# An antibody Fv against a Sutterella thioredoxin domain

The site on this thioredoxin domain-containing protein from Sutterella posed a problem of mixed chemistry. Its helical portion set arginines and acidic side chains among proline and phenylalanine rings, while the adjoining strands offered mostly small side chains and backbone. A binder had to cover the nonpolar surface while compensating the charged and polar groups it took out of water. All structures and binding outcomes here were computed from modeled complexes, and none was measured.

Target sequence: MAEILNVDEKNYDEVVLKNEKPVILALGASWCGDCRRARPFYERMAQDYEGHLVFASADSDACPNLKKELGVQHIPTMVIFKNGKPLDGRLVEVKTPSELKAFIDAGLAA

Starting Fv: VH: QVQLVQSGAEVKKPGSSVKVSCKASGGTFSISIISWVRQAPGQGLEYLGWILPITDWAKYNEKFKGRVTITADKSTSTAYMELSSLRSEDTAVYYCAREDFDYDTDEELFYWGQGTMVTVSS VL: DVVMTQSPLSLPVTLGQPASISCRSSQSLLDYGWLTYRYWFQQRPGQSPRRLIYRVSTLDSGVPDRFSGSGSGTDFTLKISRVEAEDVGVYYCMQTSPKSSTFGQGTKLEIK

In silico complex, binder last:
Amino acid sequence: MAEILNVDEKNYDEVVLKNEKPVILALGASWCGDCRRARPFYERMAQDYEGHLVFASADSDACPNLKKELGVQHIPTMVIFKNGKPLDGRLVEVKTPSELKAFIDAGLAA
Amino acid sequence: QVQLVQSGAEVKKPGSSVKVSCKASGGTFSISIISWVRQAPGQGLEYLGWILPITDWAKYNEKFKGRVTITADKSTSTAYMELSSLRSEDTAVYYCAREDFDYDTDEELFYWGQGTMVTVSS
Amino acid sequence: DVVMTQSPLSLPVTLGQPASISCRSSQSLLDYGWLTYRYWFQQRPGQSPRRLIYRVSTLDSGVPDRFSGSGSGTDFTLKISRVEAEDVGVYYCMQTSPKSSTFGQGTKLEIK
Repeated sequence: MAEILNVDEKNYDEVVLKNEKPVILALGASWCGDCRRARPFYERMAQDYEGHLVFASADSDACPNLKKELGVQHIPTMVIFKNGKPLDGRLVEVKTPSELKAFIDAGLAA
Repeated sequence: QVQLVQSGAEVKKPGSSVKVSCKASGGTFSISIISWVRQAPGQGLEYLGWILPITDWAKYNEKFKGRVTITADKSTSTAYMELSSLRSEDTAVYYCAREDFDYDTDEELFYWGQGTMVTVSS
Repeated sequence: DVVMTQSPLSLPVTLGQPASISCRSSQSLLDYGWLTYRYWFQQRPGQSPRRLIYRVSTLDSGVPDRFSGSGSGTDFTLKISRVEAEDVGVYYCMQTSPKSSTFGQGTKLEIK
């Protein structure tokens, strides 16, 4: 059973913008070493925060319009959405699970 | 130079447990992914699970969930795999593997241990 | 469970000729995207495995450029442009994703 939803430009509106729960979206790419490192952090948080927010991922190369709209320049980049709107903060090139946890907690509290 | 050195061969009786160690040198152990893989005689590779030492979070192949435990000791840079309720079908070479990331060179690095033969027989 | 299916399982090749090994995953269309990684490994007789390819087509350090990887989606391929005697062994594809990590069955490459 998948705990992290795959998002593309066709389903972004339905999965992210129209979601009743907060959504964290991670933009990354398979060629990205920092993204490979972040994967277990993201998986751990998806498990720890099950029921509190929706976890999603999008391929930055396959989503050029979304990448531009969100102003993403470096990957991985994580953005939290509430009520169909992205929050201002970004987590860019996450290094530790503690950074990710803090980012999520702050987003949930905002 | 990164090396993975595994503990020595073991002969076990059915129903017992085995714990194989994998000591890493070089690199940064805490942020490495340490995987465990086995290979029965004449057979292919079979994935057991992995651990990320900085989080102590391990994930397991569903086939082995409940019998396998993967742990890490950051202070000694050593990962462990314990397999319980051993059966003759568990006779295999057990490998650890380490995946490191070098972001300065944009290089992923992958290293295997020498393997540990575990024989389960009565 | 994600099943990785290799073809062929046995691959006799004449020295100097090309070789090609296919790998297909059973993953659905709504997989984890870039959170899924794919590797190729080589295991020479009596040795531990060695990674050849990561990131679909990137050669690992020290791997000769006669090896190449390609593919997308559920299908990917390892090619050897000119087989040499040292290439004898078993080749495994592997996928790793948030759901599982699994190997293909292996392809035994032999010189005929």

Binder residues are marked HC for heavy chain or LC for light chain, and unmarked residues belong to the target. Numbering runs sequentially along each chain and follows no antibody scheme. Each candidate was made from, and compared with, the baseline, meaning the best design up to that point.

## CDR-H2 beside target Pro97

The first candidate changed HC threonine 55 to isoleucine, where the threonine had rested against Pro97. Predicted engagement of the target intensified greatly. The isoleucine kept that contact, lay against Arg44 and hydrogen-bonded to the arginine through its own backbone. A larger, wholly nonpolar side chain probably suited the proline ring better. This candidate became the baseline.

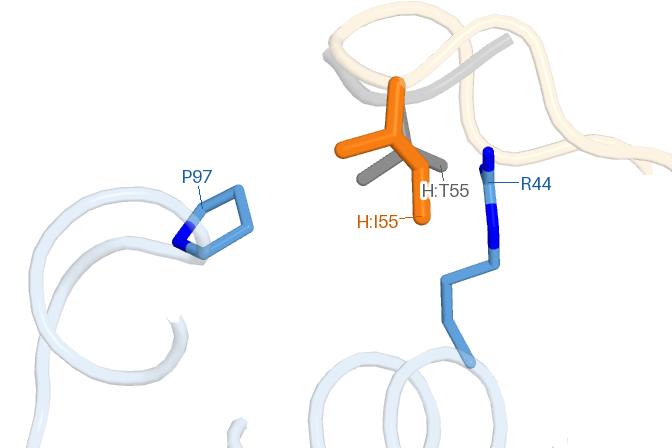
HC threonine 55 to isoleucine beside Arg44 and Pro97, with the old side chain gray, the new one orange and target residues blue. Only one of the repeated predictions is pictured each time, with dashes for its possible hydrogen bonds; a bond that most other predictions lack is treated as absent in the text.

## CDR-L1 and its neighbors across the strands and helix

LC tyrosine 32 to phenylalanine removed the hydroxyl from a ring that only grazed Glu3, Ile4, Asn6 and Ser57. Following this mutation, the Fv was predicted to bind more strongly. The phenylalanine still brushed Asn6 and Ser57, and some HC packing shifted. Shedding a hydroxyl with no target partner may have helped, though the contacts gave no clear explanation. The mutation was carried forward.

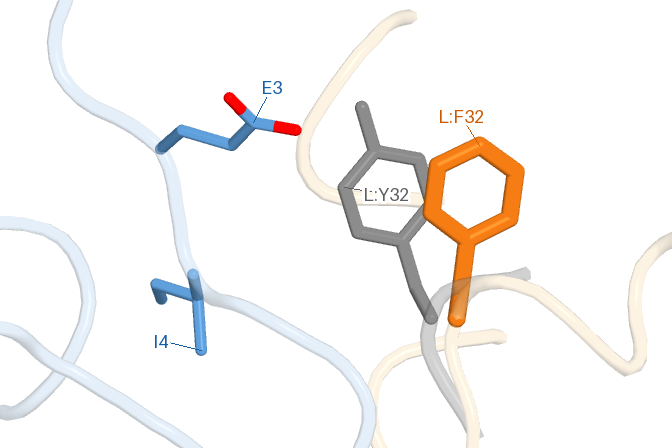
LC tyrosine 32 to phenylalanine, with target Glu3 and Ile4.

LC leucine 30 to valine shortened a residue whose backbone hydrogen-bonded to Asn6. Relative to the baseline, this candidate was expected to bind worse, and it was dropped. The bond to Asn6 disappeared, as did the links from HC Glu108 and LC Tyr39 to Arg36. Valine branches close to the backbone and may have shifted the loop.

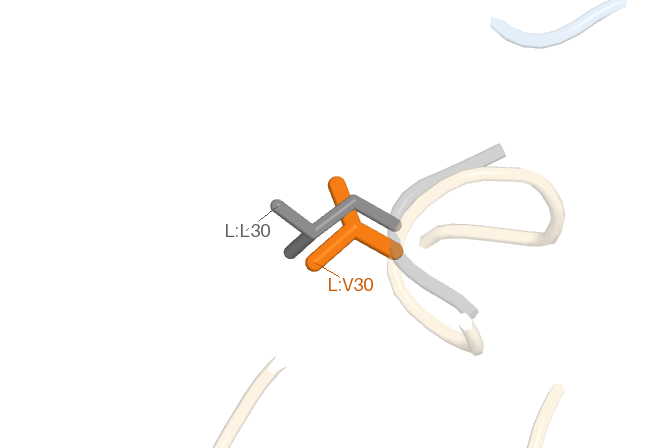
LC leucine 30 to valine, with no target residue near enough to be drawn.

The next candidate combined HC glutamate 99 to glutamine with LC leucine 35 to tryptophan. The glutamate had formed a salt bridge with Arg36, and the leucine had lain against Ile4, Arg39 and Ser57. The pair was computed to be strongly destabilizing and was not kept. Glutamine lost the bridge, while tryptophan left Ile4, reached Tyr42 and hydrogen-bonded to Ser57. Lost charge, excess bulk or both could have been responsible.

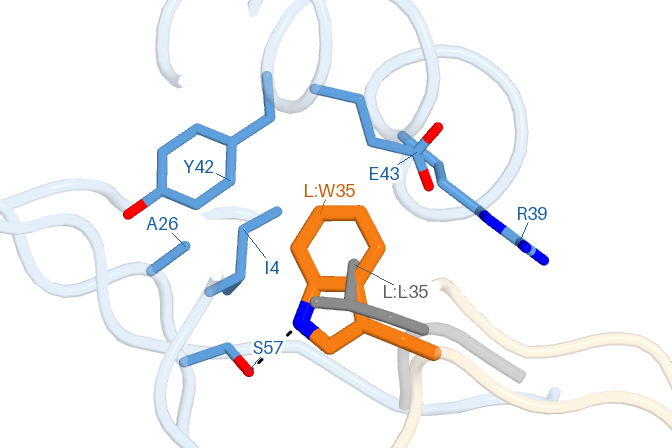
LC leucine 35 to tryptophan among target Ile4, Arg39, Tyr42 and Ser57.

LC tyrosine 39 to arginine replaced a hydrogen-bond partner of Arg36. When it was introduced, the modeled complex was weaker, so the tyrosine stayed. The new side chain put a positive charge close to Arg36, probably exchanging a favorable polar contact for repulsion.

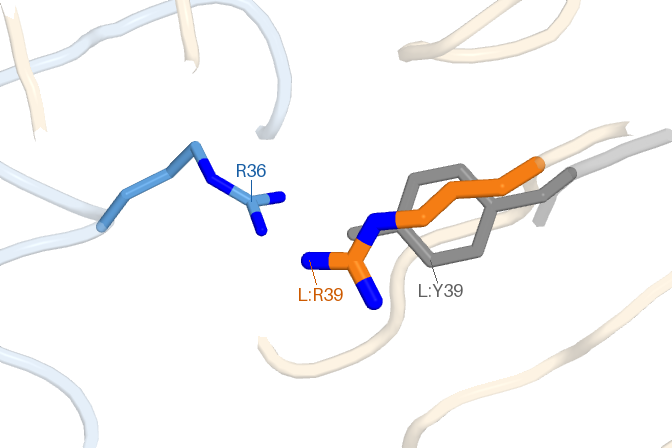
LC tyrosine 39 to arginine beside target Arg36.

LC threonine 36 to alanine came together with LC tyrosine 37 to glutamate. The threonine had skimmed Ser30, and the tyrosine had leaned on Ser30 and Arg36. Predicted engagement intensified, and both mutations entered the baseline. The glutamate formed salt bridges with Arg36 and Arg39, the alanine lightly touched Arg39, and LC Trp34 gained contact with Leu27 and Arg39. Charge pairing was a plausible cause, although neither mutation was tested alone.

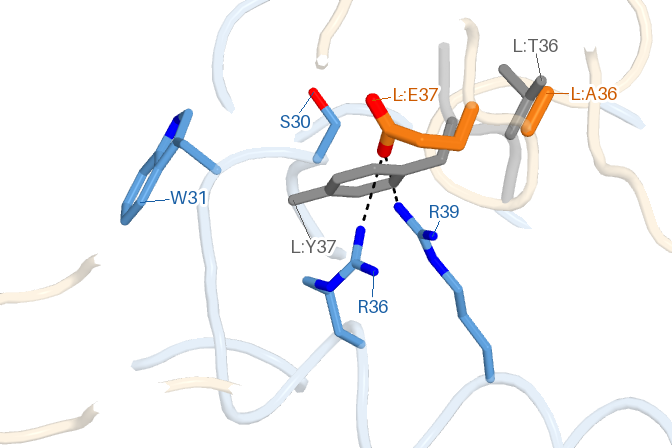
LC threonine 36 to alanine and LC tyrosine 37 to glutamate, with target Ser30, Trp31, Arg36 and Arg39.

## Light-chain contacts at target Trp31, Glu43 and Asn6

LC arginine 55 to lysine was paired with LC proline 98 to leucine. The arginine had rested on Trp31 and hydrogen-bonded to its backbone, while the proline had contacted Glu43. Following these mutations, predicted binding was much weaker, and neither was retained. Lysine kept the packing without the hydrogen bond, leucine reached Ile4 as well as Glu43, and HC Lys59 lost its salt bridge with Glu43. The cost may have come from the lost polar contacts or from loosening CDR-L3 by removing its proline.

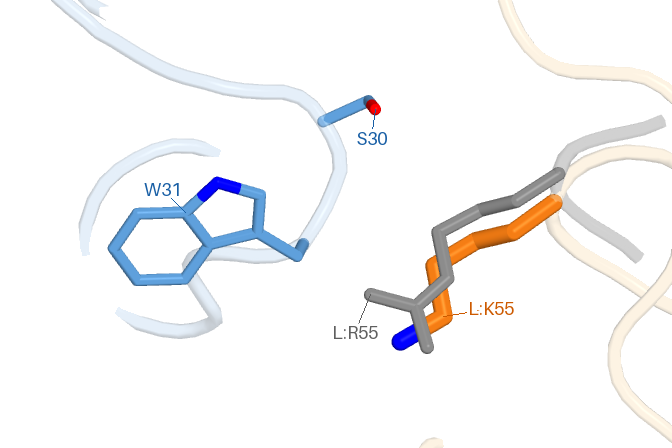
LC arginine 55 to lysine, with target Ser30 and Trp31.

LC aspartate 31 to leucine altered a residue in only glancing contact with Asn6. Against the baseline, it was predicted to bind worse and was set aside. Leucine touched Asn6 just as lightly, so the contacts did not explain the result.

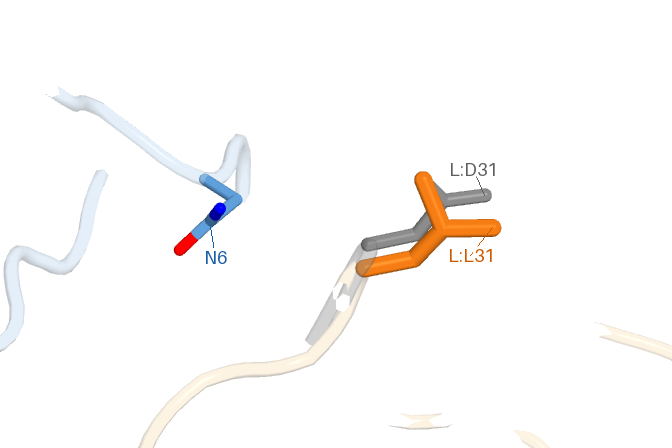
LC aspartate 31 to leucine near target Asn6.

## CDR-H3 on the helix and CDR-L1 on the strands

HC phenylalanine 101 to isoleucine replaced a ring that sat against Gly33. The computed verdict was roughly neutral for binding, leaving the baseline in place. Isoleucine touched Arg36 and Arg37 as well as Gly33, suggesting that the ring was dispensable and that extra packing here added little.

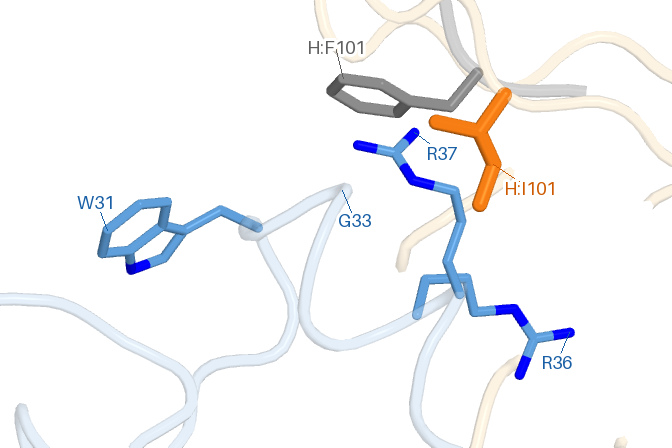
HC phenylalanine 101 to isoleucine, with target Trp31, Gly33, Arg36 and Arg37.

LC tryptophan 34 to serine changed a residue that lay against the stretch from Ala26 to Ala29, along with Cys35, Arg39 and Ser57. It had also hydrogen-bonded to the backbone of Ala26 and Ala58. With serine introduced, the predicted complex was far weaker, and the tryptophan stayed. The candidate could not be placed reliably on the target, so its contacts were unknown. Serine was presumably too small to fill the space left by the indole ring.

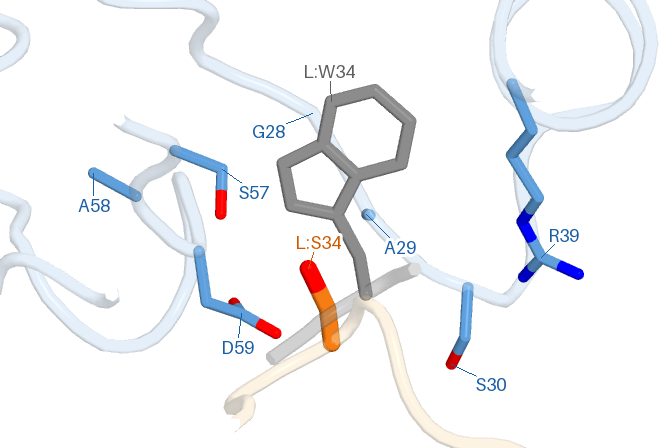
LC tryptophan 34 to serine, overlaid on the baseline pose, with target Gly28, Ala29, Arg39, Ser57 and Ala58.

HC glutamate 99 to aspartate accompanied HC tyrosine 103 to tryptophan. The glutamate had paired with Arg36, and the tyrosine had both packed against and hydrogen-bonded to Arg37. Modeled engagement persisted essentially unchanged, as did the baseline. The shorter acid lost its salt bridge, while tryptophan spread over Gly33, Asp34 and Arg37 without the hydrogen bond. Either both mutations were mild or their effects canceled.

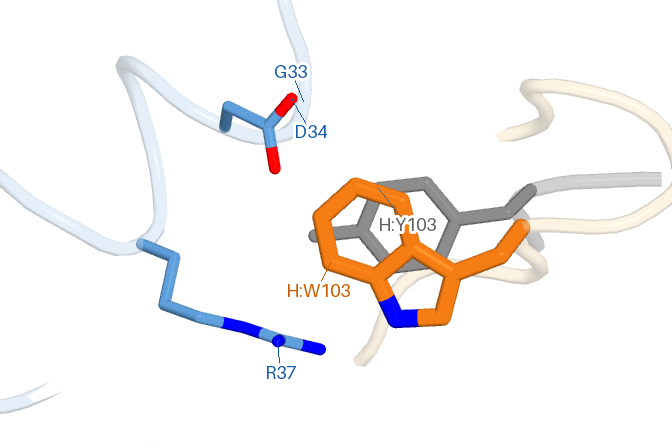
HC tyrosine 103 to tryptophan, with target Gly33, Asp34 and Arg37.

LC tryptophan 34 to methionine put a flexible nonpolar chain where the indole had covered the strands and bonded to their backbone. Following this mutation, the Fv was predicted to bind far more weakly, and the candidate was discarded. Methionine reached Gly28, Ala29 and Asp59 but made none of the hydrogen bonds. Together with the serine result, this suggested a need for the indole's breadth and hydrogen bonding, beyond hydrophobicity alone.

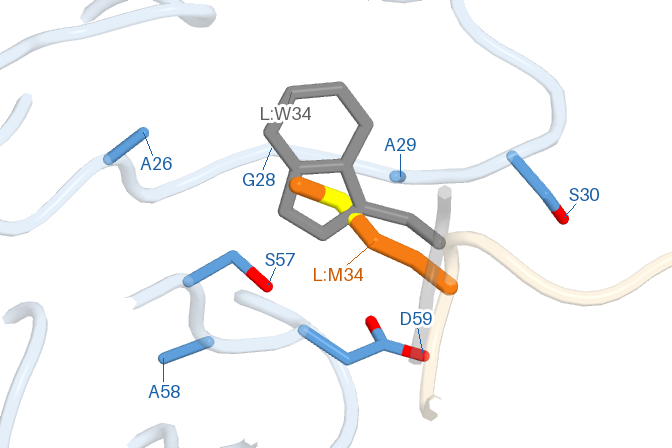
LC tryptophan 34 to methionine, with target Ala26, Gly28, Ala29, Ala58 and Asp59.

## Heavy-chain contacts at target Phe41 and Gly33

HC isoleucine 54 to arginine added a charge at a position that just grazed Phe41. Relative to the baseline, it was expected to bind far worse and was not kept. Arginine made only faint contact with Phe41, Lys95, Thr96 and Pro97, and both LC Trp34 and LC Glu37 lost polar links to Arg39. An unpaired positive charge near nonpolar rings and a lysine was a likely liability.

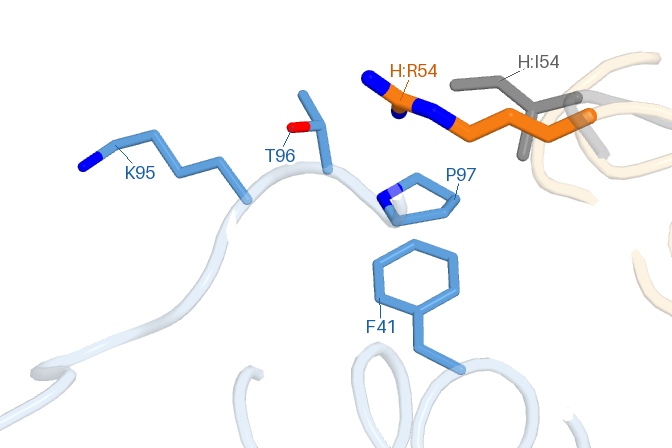
HC isoleucine 54 to arginine, with target Phe41, Lys95, Thr96 and Pro97.

HC phenylalanine 101 to tryptophan enlarged the ring resting on Gly33. The predicted effect on binding was about neutral, and phenylalanine remained. Tryptophan contacted Cys32, Gly33 and Arg36, so the position appeared to accept varied hydrophobic shapes. LC Trp34 and LC Glu37 lost their links to Arg39 here too, implying that those losses alone need not be costly.

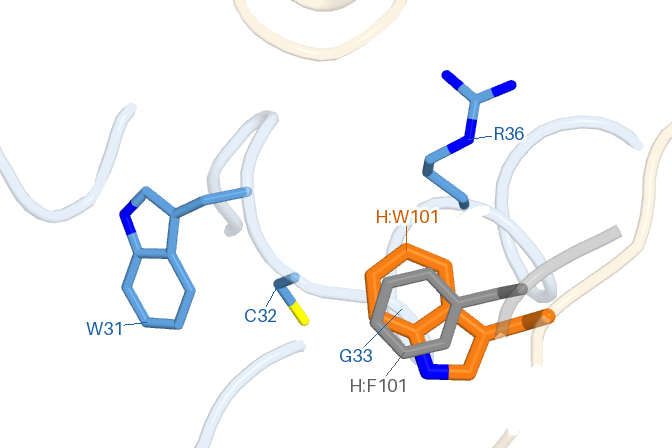
HC phenylalanine 101 to tryptophan, with target Trp31, Cys32, Gly33 and Arg36.

## CDR-L1 around target Ser57

LC glycine 33 to histidine added a side chain where the loop had barely met Asn6. With it in place, the modeled complex was much weaker, so glycine was retained. Histidine contacted Asn6, Ala58 and Asp59 and hydrogen-bonded to Ser57, but LC Leu30 lost its bond to Asn6 and HC Glu108 its bridge to Arg36. The loop probably depended on glycine's small size or backbone freedom to sit well.

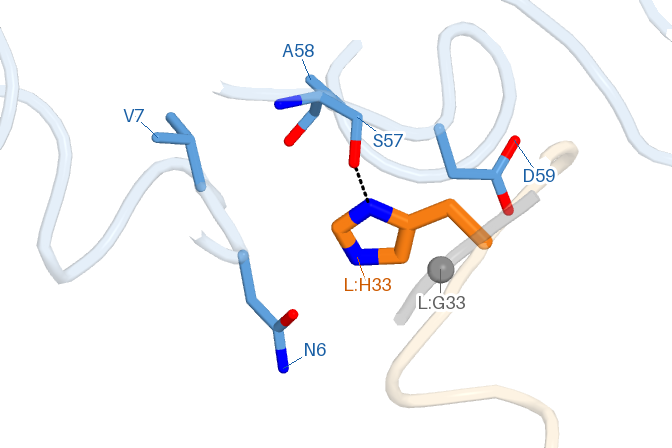
LC glycine 33 to histidine, with target Asn6, Val7, Ser57, Ala58 and Asp59.

LC leucine 35 to arginine replaced the nonpolar contact with Ile4, Arg39 and Ser57. Predicted engagement waned sharply, and the baseline stood. Arginine hydrogen-bonded to Ser57 and the Ile4 backbone, yet the salt bridges from HC Lys59 to Glu43 and from LC Glu37 to Arg39 were gone. A long cation pressed against Arg39 probably cost more than its hydrogen bonds returned.

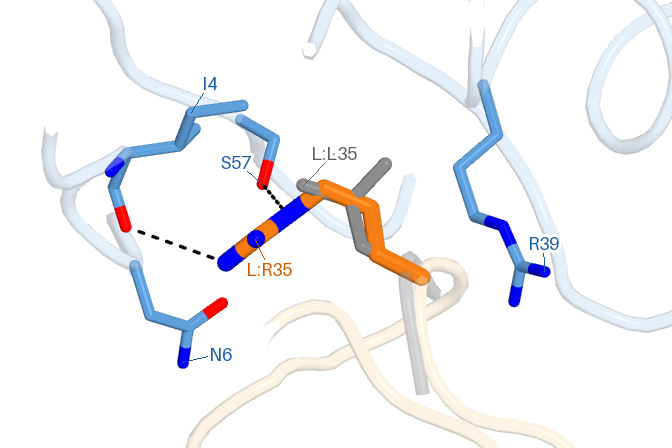
LC leucine 35 to arginine, with target Ile4, Asn6, Arg39 and Ser57.

## CDR-H2 over target Pro40

HC tryptophan 50 to aspartate exchanged a ring lying on Pro40 for a short acid. Following the mutation, computed binding was weaker, and it was not adopted. Aspartate formed a salt bridge with Arg44 but gave up the proline contact, and HC Lys59 came close to the like-charged Arg39. The new ion pair apparently did not repay the lost nonpolar packing.

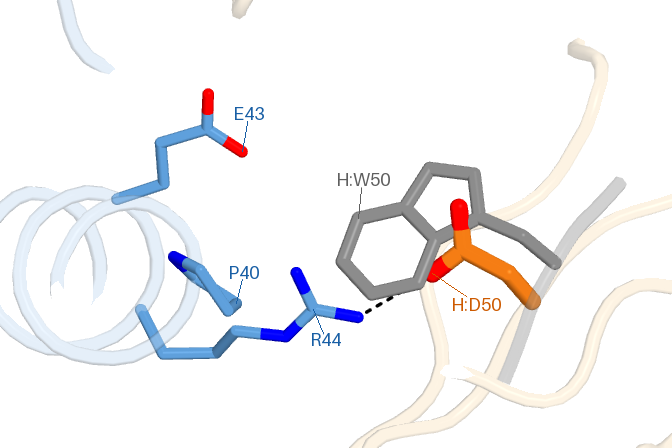
HC tryptophan 50 to aspartate, with target Pro40, Glu43 and Arg44.

## The whole interface

The best design carried HC threonine 55 to isoleucine, LC tyrosine 32 to phenylalanine, LC threonine 36 to alanine and LC tyrosine 37 to glutamate. It was predicted to bind far better than the starting Fv, and its interface was modeled with confidence.

Final Fv: VH: QVQLVQSGAEVKKPGSSVKVSCKASGGTFSISIISWVRQAPGQGLEYLGWILPIIDWAKYNEKFKGRVTITADKSTSTAYMELSSLRSEDTAVYYCAREDFDYDTDEELFYWGQGTMVTVSS VL: DVVMTQSPLSLPVTLGQPASISCRSSQSLLDFGWLAERYWFQQRPGQSPRRLIYRVSTLDSGVPDRFSGSGSGTDFTLKISRVEAEDVGVYYCMQTSPKSSTFGQGTKLEIK

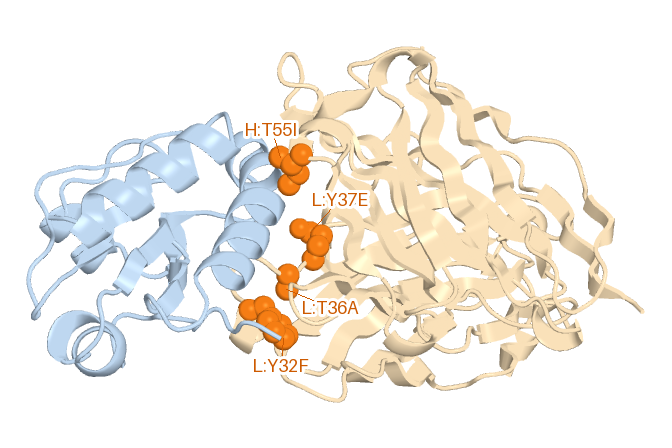
The final complex, with the target pale blue, the binder pale orange and side chains that differ from the start as orange spheres.

On the strands, the predictions favored tryptophan at LC 34, supplying broad packing and hydrogen bonds to target backbone, flanked by glycine at LC 33 and leucine at LC 35. Nearby they preferred LC Leu30, LC Asp31 and LC Phe32, despite their sparse contacts. Around Pro40, Phe41 and Pro97 they favored nonpolar cover, with tryptophan at HC 50 and isoleucine at HC 54 and HC 55.

Around the target arginines, the favored design offered acids and hydrogen-bond partners: LC Glu37 (introduced with LC Ala36), LC Tyr39, HC Glu99 and HC Glu108. It also kept LC Arg55 on Trp31, with LC Pro98 and HC Lys59 at Glu43. HC 101 was permissive among the hydrophobic side chains tried.

The predictions disfavored new positive charge near Arg36, Arg39 or Lys95, smaller replacements for LC Trp34 or HC Trp50, and added bulk at LC 33. They generally favored preserving this fit over gaining a hydrogen bond or salt bridge at its expense.